A glutamine stands on a strand of the target, a DUF1795 domain-containing protein from a Planctomycetaceae bacterium, and hydrogen-bonds to the backbone of a nanobody's CDR3 loop. Nearby, the nanobody's CDR2 meets a helix and a largely nonpolar loop. All structures and binding outcomes here are computer predictions, not measurements.

Target: MSSPFDLQKQTPPLIISAAFIPVMAPLDAGQLTDSMLSTEKQRAKVLEEKTVIVGGRLATRLLVEKESGDKTVHHLRLFSPNGEKLFVFQINAQPETLESFMPEVEAIIESIKFE

Starting nanobody: QVQLVESGGGLVQAGGSLRLSCAASGRTDSINAMGWFRQAQGKEREFVATIFWSSGSPYYTNSVKGRFTISRDDATNTVYLQMNSLKPEDTAIYYCAALVNGWWFLFFRPRGYDYWGQGTQVTVSS

Folding the sequences together gives this model.
Amino acid sequence: MSSPFDLQKQTPPLIISAAFIPVMAPLDAGQLTDSMLSTEKQRAKVLEEKTVIVGGRLATRLLVEKESGDKTVHHLRLFSPNGEKLFVFQINAQPETLESFMPEVEAIIESIKFE
Amino acid sequence: QVQLVESGGGLVQAGGSLRLSCAASGRTDSINAMGWFRQAQGKEREFVATIFWSSGSPYYTNSVKGRFTISRDDATNTVYLQMNSLKPEDTAIYYCAALVNGWWFLFFRPRGYDYWGQGTQVTVSS
């Protein structure tokens, strides 16, 4: 922690959020996912969009690049239907921060388990 | 950067209808969703409905399903809440809100919304 390049000073914090969202009328889980995907892609460059397996379930993985003022931000998203709920995993970070922590992010994703 | 102005509240008998409006101005090109929340006397502000801006898809809390309809007018950046079959338990201050930030699991929570209107009172008498 005493290196001349303190990570807190050089690399902005990486915040990871994950939660279940209830699926409520009139949307089903797929329609809710599609609405969120459509919104994320609005005014964005899609860097990656693919179907992956998370906790033994299908998930949509989306990585987009957006401009926020004079800053470039990456949004990493996972959406996975889980019955009457939608699993959502979210990171907003500067590109270099996300790239720097990607191995840790992938390990967290691989550790996800659903009942 | 976004201003929201609600209108359309009032007093109505049970079974009646009201239409709320929320006009958005300012930097409206950054809006990802707009929604309605309500706060009854002595209760916390609760989610009612939202509309995703890009897709136009609505999302409702269960207690208003089939009775309320959220819609939008792109030309005027106005969101509407058509409230039919009103019940006394629908009595509340109704707030319009705009979501600009990208934390999607918060779109049904007040803290997920960046801009708020002043609120409009809806009173449903039995």
């Amino acid at each position: 922690m005493s290196s001349p390049f303190d990570l807190q000073k050089q690399t902005p914090p990486l915040i990871i959020s994950a939660a279940f969202i209830p699926v409520m009328a009139p949307l089903d889980a797929g329609q809710l996912t599609d609405s969120m995907l459509s919104t994320e892609k609005q005014r964005a460059k899609v860097l990656e969009e693919k179907t992956v397996i998370v906790g033994g379930r299908l998930a949509t993985r989306l990585l987009v690049e957006k401009e926020s003022g004079d800053k470039t931000v990456h949004h990493l998203r996972l959406f996975s239907p889980n019955g009457e709920k939608l699993f959502v995993f979210q990171i907003n970070a500067q590109p270099e921060t996300l790239e720097s922590f990607m191995p840790e992010v992938e390990a967290i994703i691989e550790s996800i388990k659903f009942e | 950067q976004v201003q929201l102005v609600e209108s359309g509240g009032g007093l109505v008998q049970a079974g009646g209808s009201l239409r709320l409006s929320c006009a958005a101005s300012g930097r409206t090109d950054s809006i990802n969703a707009m929604g309605w929340f309500r706060q009854a006397q002595g209760k916390e502000r609760e989610f009612v409905a939202t509309i995703f801006w890009s897709s136009g898809s609505p999302y409702y809390t269960n207690s208003v399903k089939g009775r309320f309809t959220i819609s939008r007018d792109d030309a005027t950046n106005t969101v509407y809440l058509q409230m039919n079959s009103l019940k006394p338990e629908d009595t509340a201050i109704y707030y319009c809100a705009a979501l600009v930030n990208g934390w999607w699991f918060l779109f049904f929570r007040p803290r997920g919304y960046d801009y708020w209107g002043q609120g409009t009172q809806v009173t449903v008498s039995s």

Numbering is sequential along each chain. Swapped residues belong to the binder, and the partners they touch belong to the target. Each variant is compared with the running best, initially the starting nanobody.

## Ser55, Pro58 and Phe105

This variant puts glycine in place of Ser55, alanine in place of Pro58 and leucine in place of Phe105. Ser55 hydrogen-bonds to Ser35, Pro58 rests on Pro26, and Phe105 covers Ser17, Ala19, Ile21 and Gln90. Together the swaps are predicted to impair binding. No reliable pose emerges to show why.

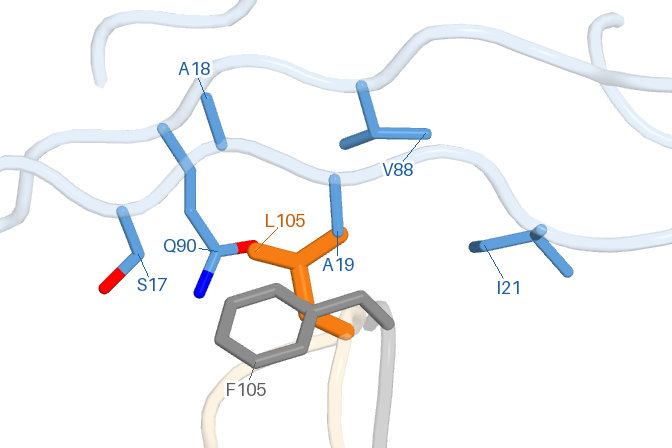
Leucine in place of Phe105 near target Ala19, Ile21 and Gln90, with the old side chain gray, the new orange and target residues blue. These views use one predicted model apiece and draw its polar contacts as dashes; only those that persist from model to model count as bonds in the text.

## Asp29

Threonine goes in place of Asp29, a CDR1 residue whose backbone hydrogen-bonds to Arg43. Predicted binding is essentially unchanged, and the swap is not kept. Threonine only grazes Arg43, suggesting that the bond matters little.

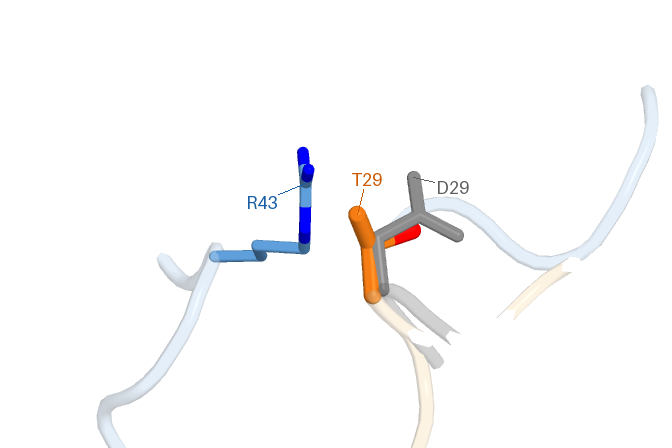
Threonine in place of Asp29 beside target Arg43.

## Tyr59

Phenylalanine in place of Tyr59 removes the hydroxyl from a CDR2 residue that lies against Met24 and Leu32 and hydrogen-bonds to Pro22's backbone. This is predicted to impair binding greatly. The pose is uncertain, but the hydroxyl is probably an important anchor.

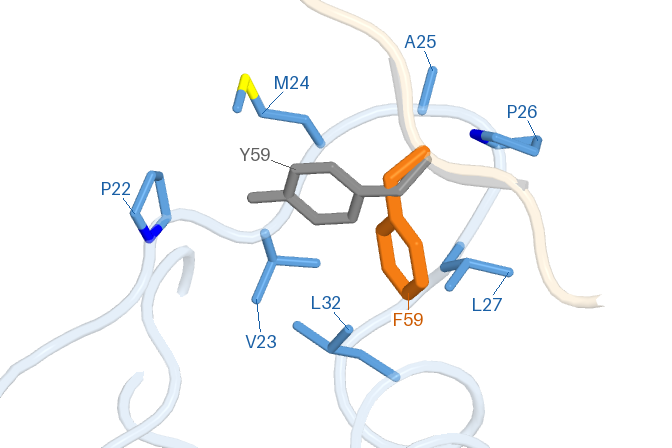
Phenylalanine in place of Tyr59, overlaid on the earlier pose near target Pro22, Met24 and Leu32.

## Ser30, Phe52 and Phe105

Lysine in place of Ser30 and threonine in place of Phe52 accompany leucine in place of Phe105. Ser30 brushes Arg43, Phe52 meets Leu32 and Ser35 on the helix, and Phe105 covers the strands. Predicted binding is severely impaired, with no dependable pose. Lost aromatic surface may contribute.

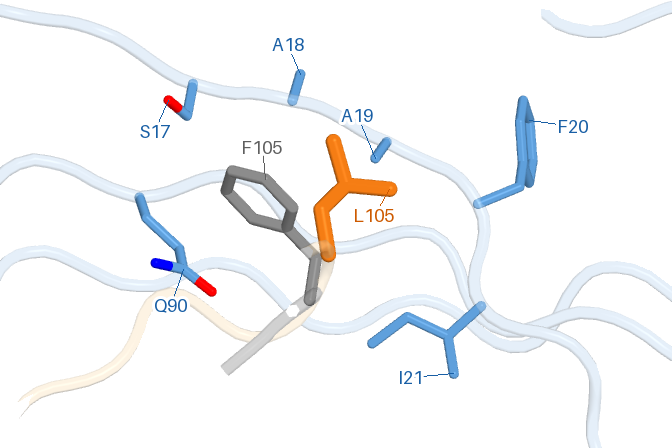
Leucine in place of Phe105, overlaid on the earlier pose near target Ala19, Ile21 and Gln90.

## Tyr59 again

Glutamine in place of Tyr59 offers a flexible amide where the ring meets Met24 and Leu32. The swap is predicted to impair binding sharply. Although the geometry is unresolved, polarity alone seems no substitute for a hydroxyl held on a ring.

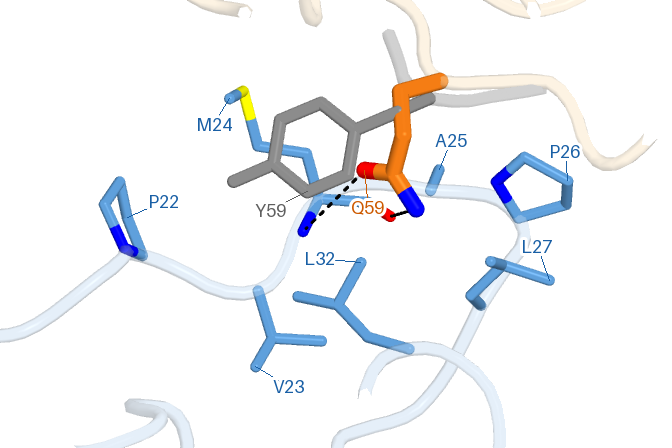
Glutamine in place of Tyr59 near target Pro22, Met24 and Leu32.

## Tyr59 and Phe105

Tryptophan in place of Tyr59 joins proline in place of Phe105, changing the residues that touch Met24 and Ala19, respectively. The pair is predicted to impair binding and gives no trustworthy pose. Tryptophan may fail to reproduce tyrosine's hydrogen bond, though neither swap is isolated.

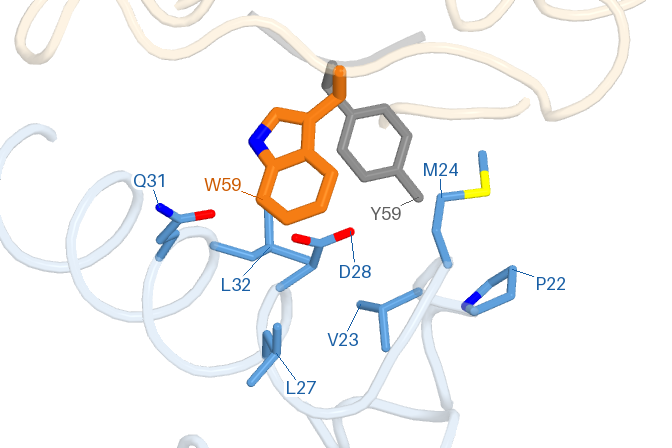
Tryptophan in place of Tyr59 near target Pro22, Met24 and Leu32.

## Ser54 and Ser55

Asparagine in place of Ser54 and glutamine in place of Ser55 lengthen side chains that hydrogen-bond to Ser38 and Ser35. A large impairment of binding is predicted. The new contacts are uncertain, but longer amides may not fit so near the helix.

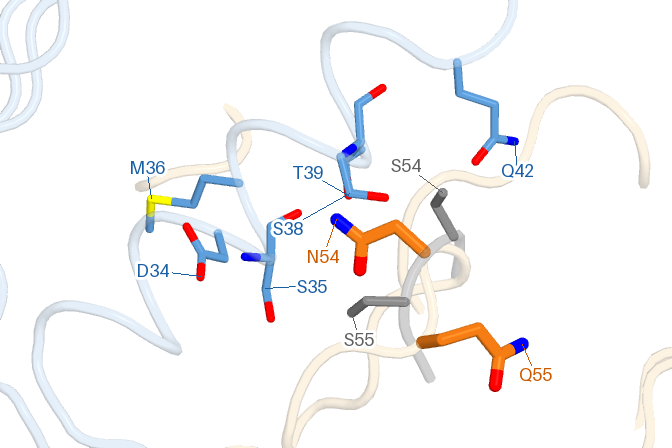
Asparagine and glutamine in place of Ser54 and Ser55, overlaid on the earlier pose near target Ser35 and Ser38.

## Trp104 and Phe105

Leucines go in place of Trp104 and Phe105. Both originals bond to Gln90 through their backbones, and Trp104 also presses against Met36 and Thr39 and hydrogen-bonds to Glu40. The swaps are predicted to impair binding greatly. No pose is convincing, but leucine lacks the indole's breadth and hydrogen-bond donor, a plausible cost.

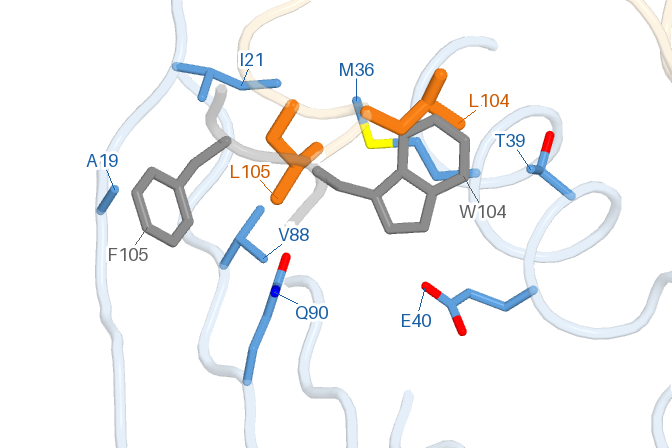
Leucines in place of Trp104 and Phe105 near target Met36, Glu40 and Gln90.

## Phe107

Tyrosine in place of Phe107 adds a hydroxyl to a ring touching Ile21 and Met36. It is predicted to impair binding. The pose is unsettled, though a polar group may be poorly accommodated on this greasy patch.

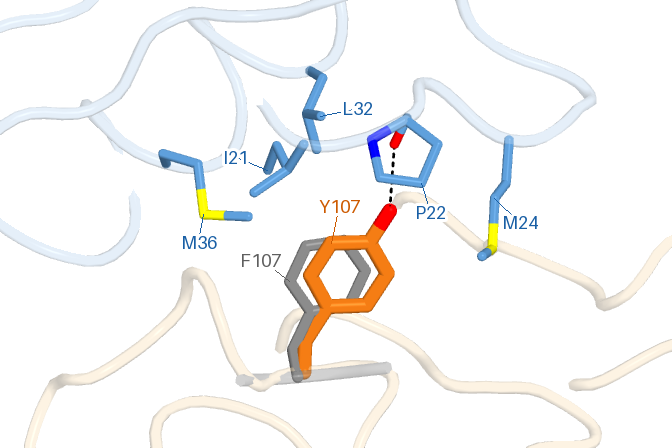
Tyrosine in place of Phe107 near target Ile21 and Met36.

## Gly102

Tyrosine goes in place of Gly102, a CDR3 residue that only skims Arg77, Gln90 and Asn92. This is predicted to improve binding greatly, and the variant becomes the running best.

The tyrosine lies against Thr39, Glu40 and His75 and hydrogen-bonds to Glu40, Lys66 and His75, while binder Trp104 gains contact with Val88. It probably fills vacant space between helix and strands, where the ring supplies surface and the hydroxyl finds polar partners.

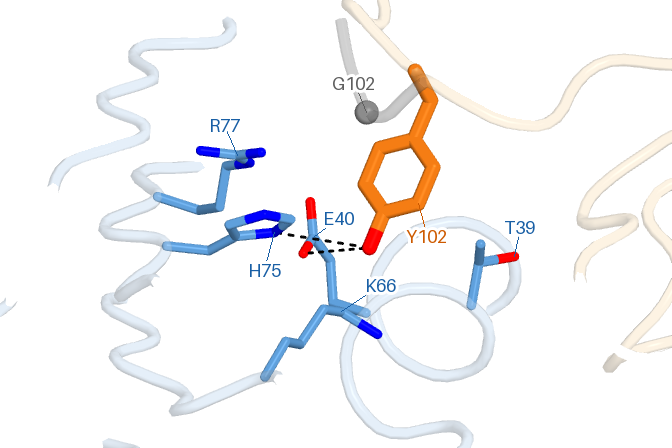
Tyrosine in place of Gly102 among target Thr39, Glu40, Lys66 and His75.

## Phe105 and Phe107

Proline in place of Phe105 and leucine in place of Phe107 remove two rings, one touching Ser17, Ala19 and Gln90, the other Ile21 and Met36. Predicted binding improves, and both swaps are carried forward.

Proline sits against Ser17, Val88 and Gln90, while leucine scarcely reaches Met36. A backbone bond to Gln90 passes from binder Trp104 to Tyr102, which loses its bond to Glu40. Proline may stiffen the loop in a useful shape, but the credit belongs to the pair.

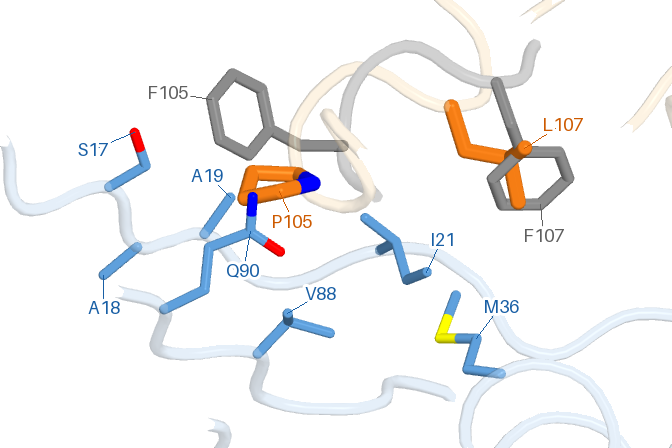
Proline and leucine in place of Phe105 and Phe107 near target Ser17, Met36, Val88 and Gln90.

## Ser54, Phe108 and Arg109

This variant has aspartate in place of Ser54, arginine in place of Phe108 and glutamine in place of Arg109. Ser54 bonds to Ser38 and touches Gln42, Phe108 lies on Ile21 and Pro22, and Arg109 has no lasting partner. The swaps are predicted to improve binding, and all join the running best.

Aspartate hydrogen-bonds to both Ser38 and Gln42, arginine retains only Pro22, and binder Tyr102 regains bonds to Glu40 and His75. The richer polar network may explain the gain, although no swap is tested alone.

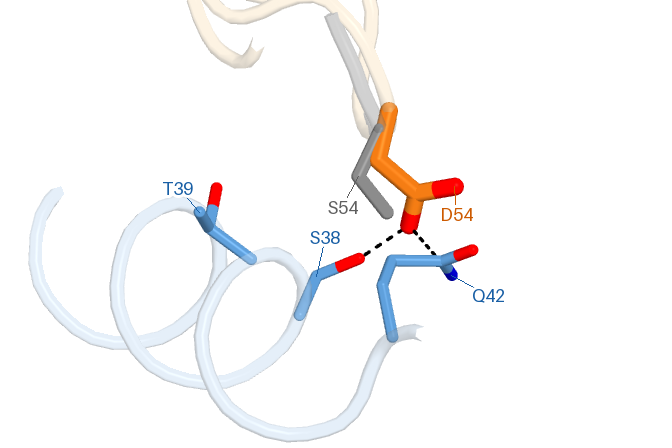
Aspartate in place of Ser54 near target Ser38 and Gln42.

## Asp54, Leu99 and Trp103

Serine returns in place of Asp54, with glutamate in place of Leu99 and asparagine in place of Trp103. Asp54 bonds to Ser38 and Gln42, Leu99 makes no persistent contact, and Trp103 spans Ile15, Ser17, Gln90 and Asn92. The combination is predicted to impair binding severely. Without a reliable pose, losing the broad indole or the Gln42 bond is only a possible cause.

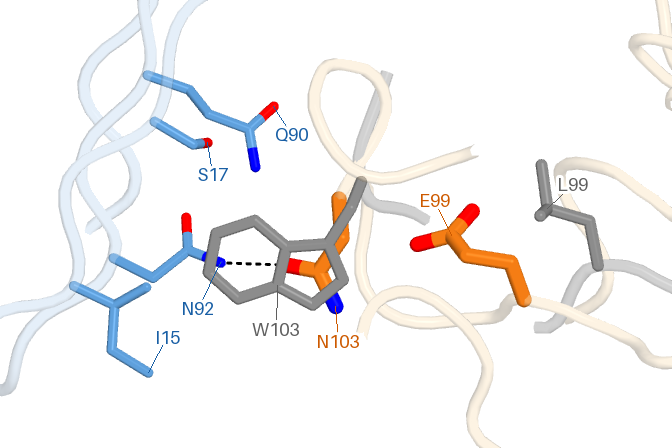
Asparagine and glutamate in place of Trp103 and Leu99, with target Ile15, Ser17, Gln90 and Asn92.

## Leu99

Glutamate in place of Leu99, which lacks a regular target partner, now stands alone. Predicted binding stays about level, and the running best keeps leucine. Glutamate finds no partner either, so the preceding loss probably stems from one or both of the other swaps.

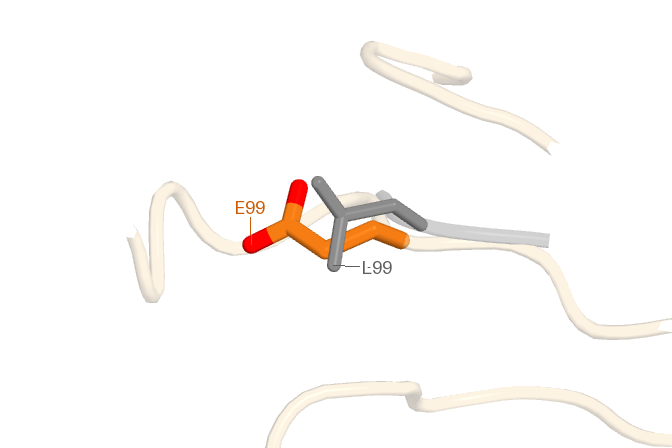
Glutamate in place of Leu99, with no target residue near enough to draw.

## Ser55, Pro58 and Trp104

Tyrosine goes in place of Ser55, lysine in place of Pro58 and leucine in place of Trp104. Ser55 bonds to Ser35, Pro58 meets Pro26, and Trp104 now nestles among Met36, Thr39, Phe79 and Val88. Predicted binding is greatly impaired, and the pose is unclear. Crowding at the helix and an underfilled pocket are both plausible.

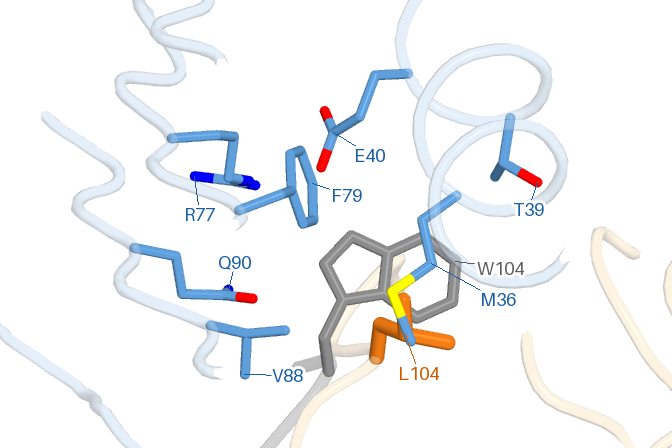
Leucine in place of Trp104, overlaid on the earlier pose near target Met36, Phe79 and Val88.

## Phe52

Tyrosine in place of Phe52 extends the ring resting on Leu32 and Ser35. This is predicted to impair binding sharply. No firm pose results, but the hydroxyl may lack room or be buried without a partner.

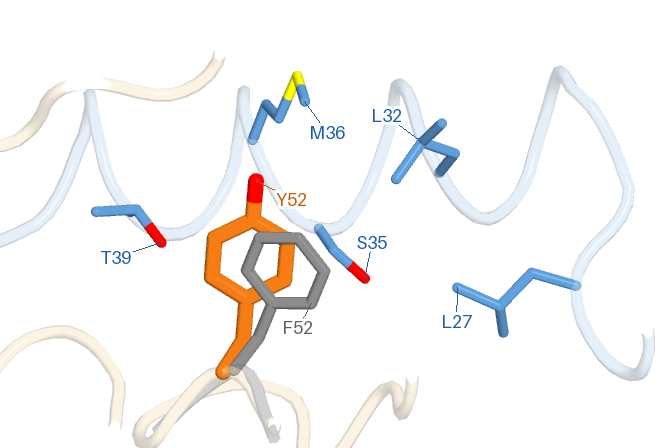
Tyrosine in place of Phe52, overlaid on the earlier pose near target Leu32, Ser35 and Met36.

## Ser57 and Trp104

Histidine in place of Ser57 accompanies isoleucine in place of Trp104. Ser57 touches Leu27 and bonds to Ser35, while Trp104 fills its pocket and bonds to Glu40. A large impairment of binding is predicted, with the arrangement left uncertain. The missing indole is again a suspect, though histidine's bulk could also matter.

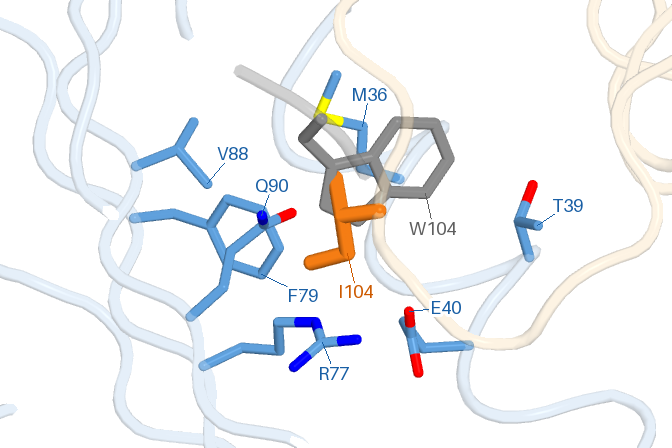
Isoleucine in place of Trp104 near target Met36, Glu40 and Phe79.

## Tyr102 and Trp104

Phenylalanine in place of Tyr102 and glycine in place of Trp104 alter two residues that both touch Thr39 and bond to Glu40. The swaps are predicted to impair binding greatly.

The nanobody shifts, bringing phenylalanine onto Ile15, Ser17 and the Gln90 strand, while glycine just brushes Ile21. Binder Asp54 and Tyr59 lose their bonds to Gln42 and Pro22. The original pair probably helps hold the whole interface in register.

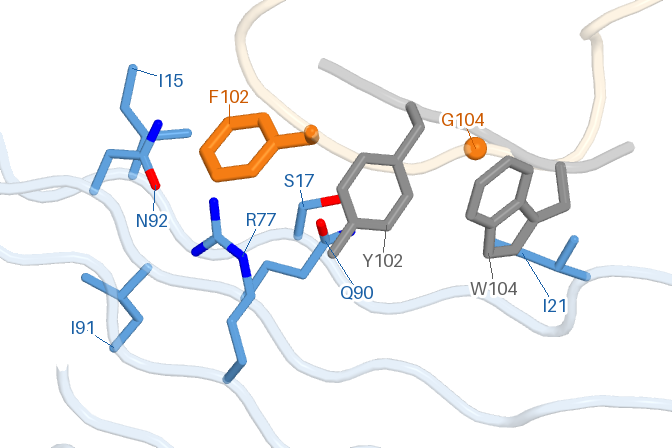
Phenylalanine and glycine in place of Tyr102 and Trp104, with the old binder overlaid on the new pose near target Ile15, Ile21 and Gln90.

## What the target wants

The overall best carries Asp54, Tyr102, Pro105, Leu107, Arg108 and Gln109, which together are predicted to improve binding greatly over the start.

Final nanobody: QVQLVESGGGLVQAGGSLRLSCAASGRTDSINAMGWFRQAQGKEREFVATIFWDSGSPYYTNSVKGRFTISRDDATNTVYLQMNSLKPEDTAIYYCAALVNYWWPLLRQPRGYDYWGQGTQVTVSS

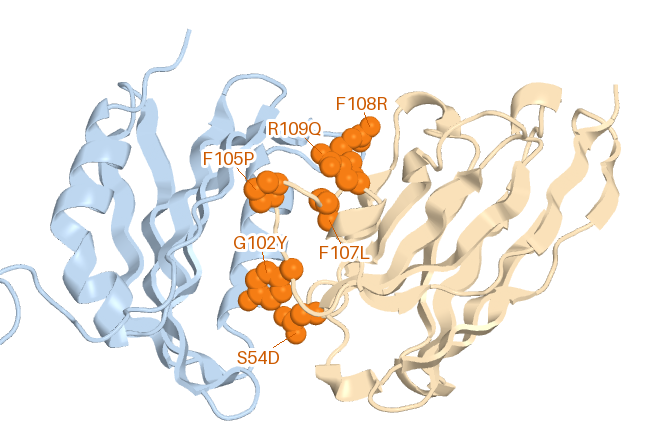
The final complex, with the target pale blue, the binder pale orange and changed side chains as orange spheres.

In the binder's CDR3, the predictions favor tyrosine at 102, reaching target Glu40, Lys66 and His75, and a backbone that bonds to target Gln90. Combined swaps also support keeping broad tryptophans at 103 and 104 and pairing proline at 105 with leucine at 107.

In CDR2, they favor phenylalanine at 52, tyrosine at 59 and, less certainly, short hydrogen-bonding side chains at 54, 55 and 57. They disfavor shrinking the tryptophans, putting bulky residues against target Ser35, removing the hydroxyl at 59, or adding one to a ring at 52 or 107. On this surface, an aromatic hydroxyl appears to help only where a polar partner awaits it.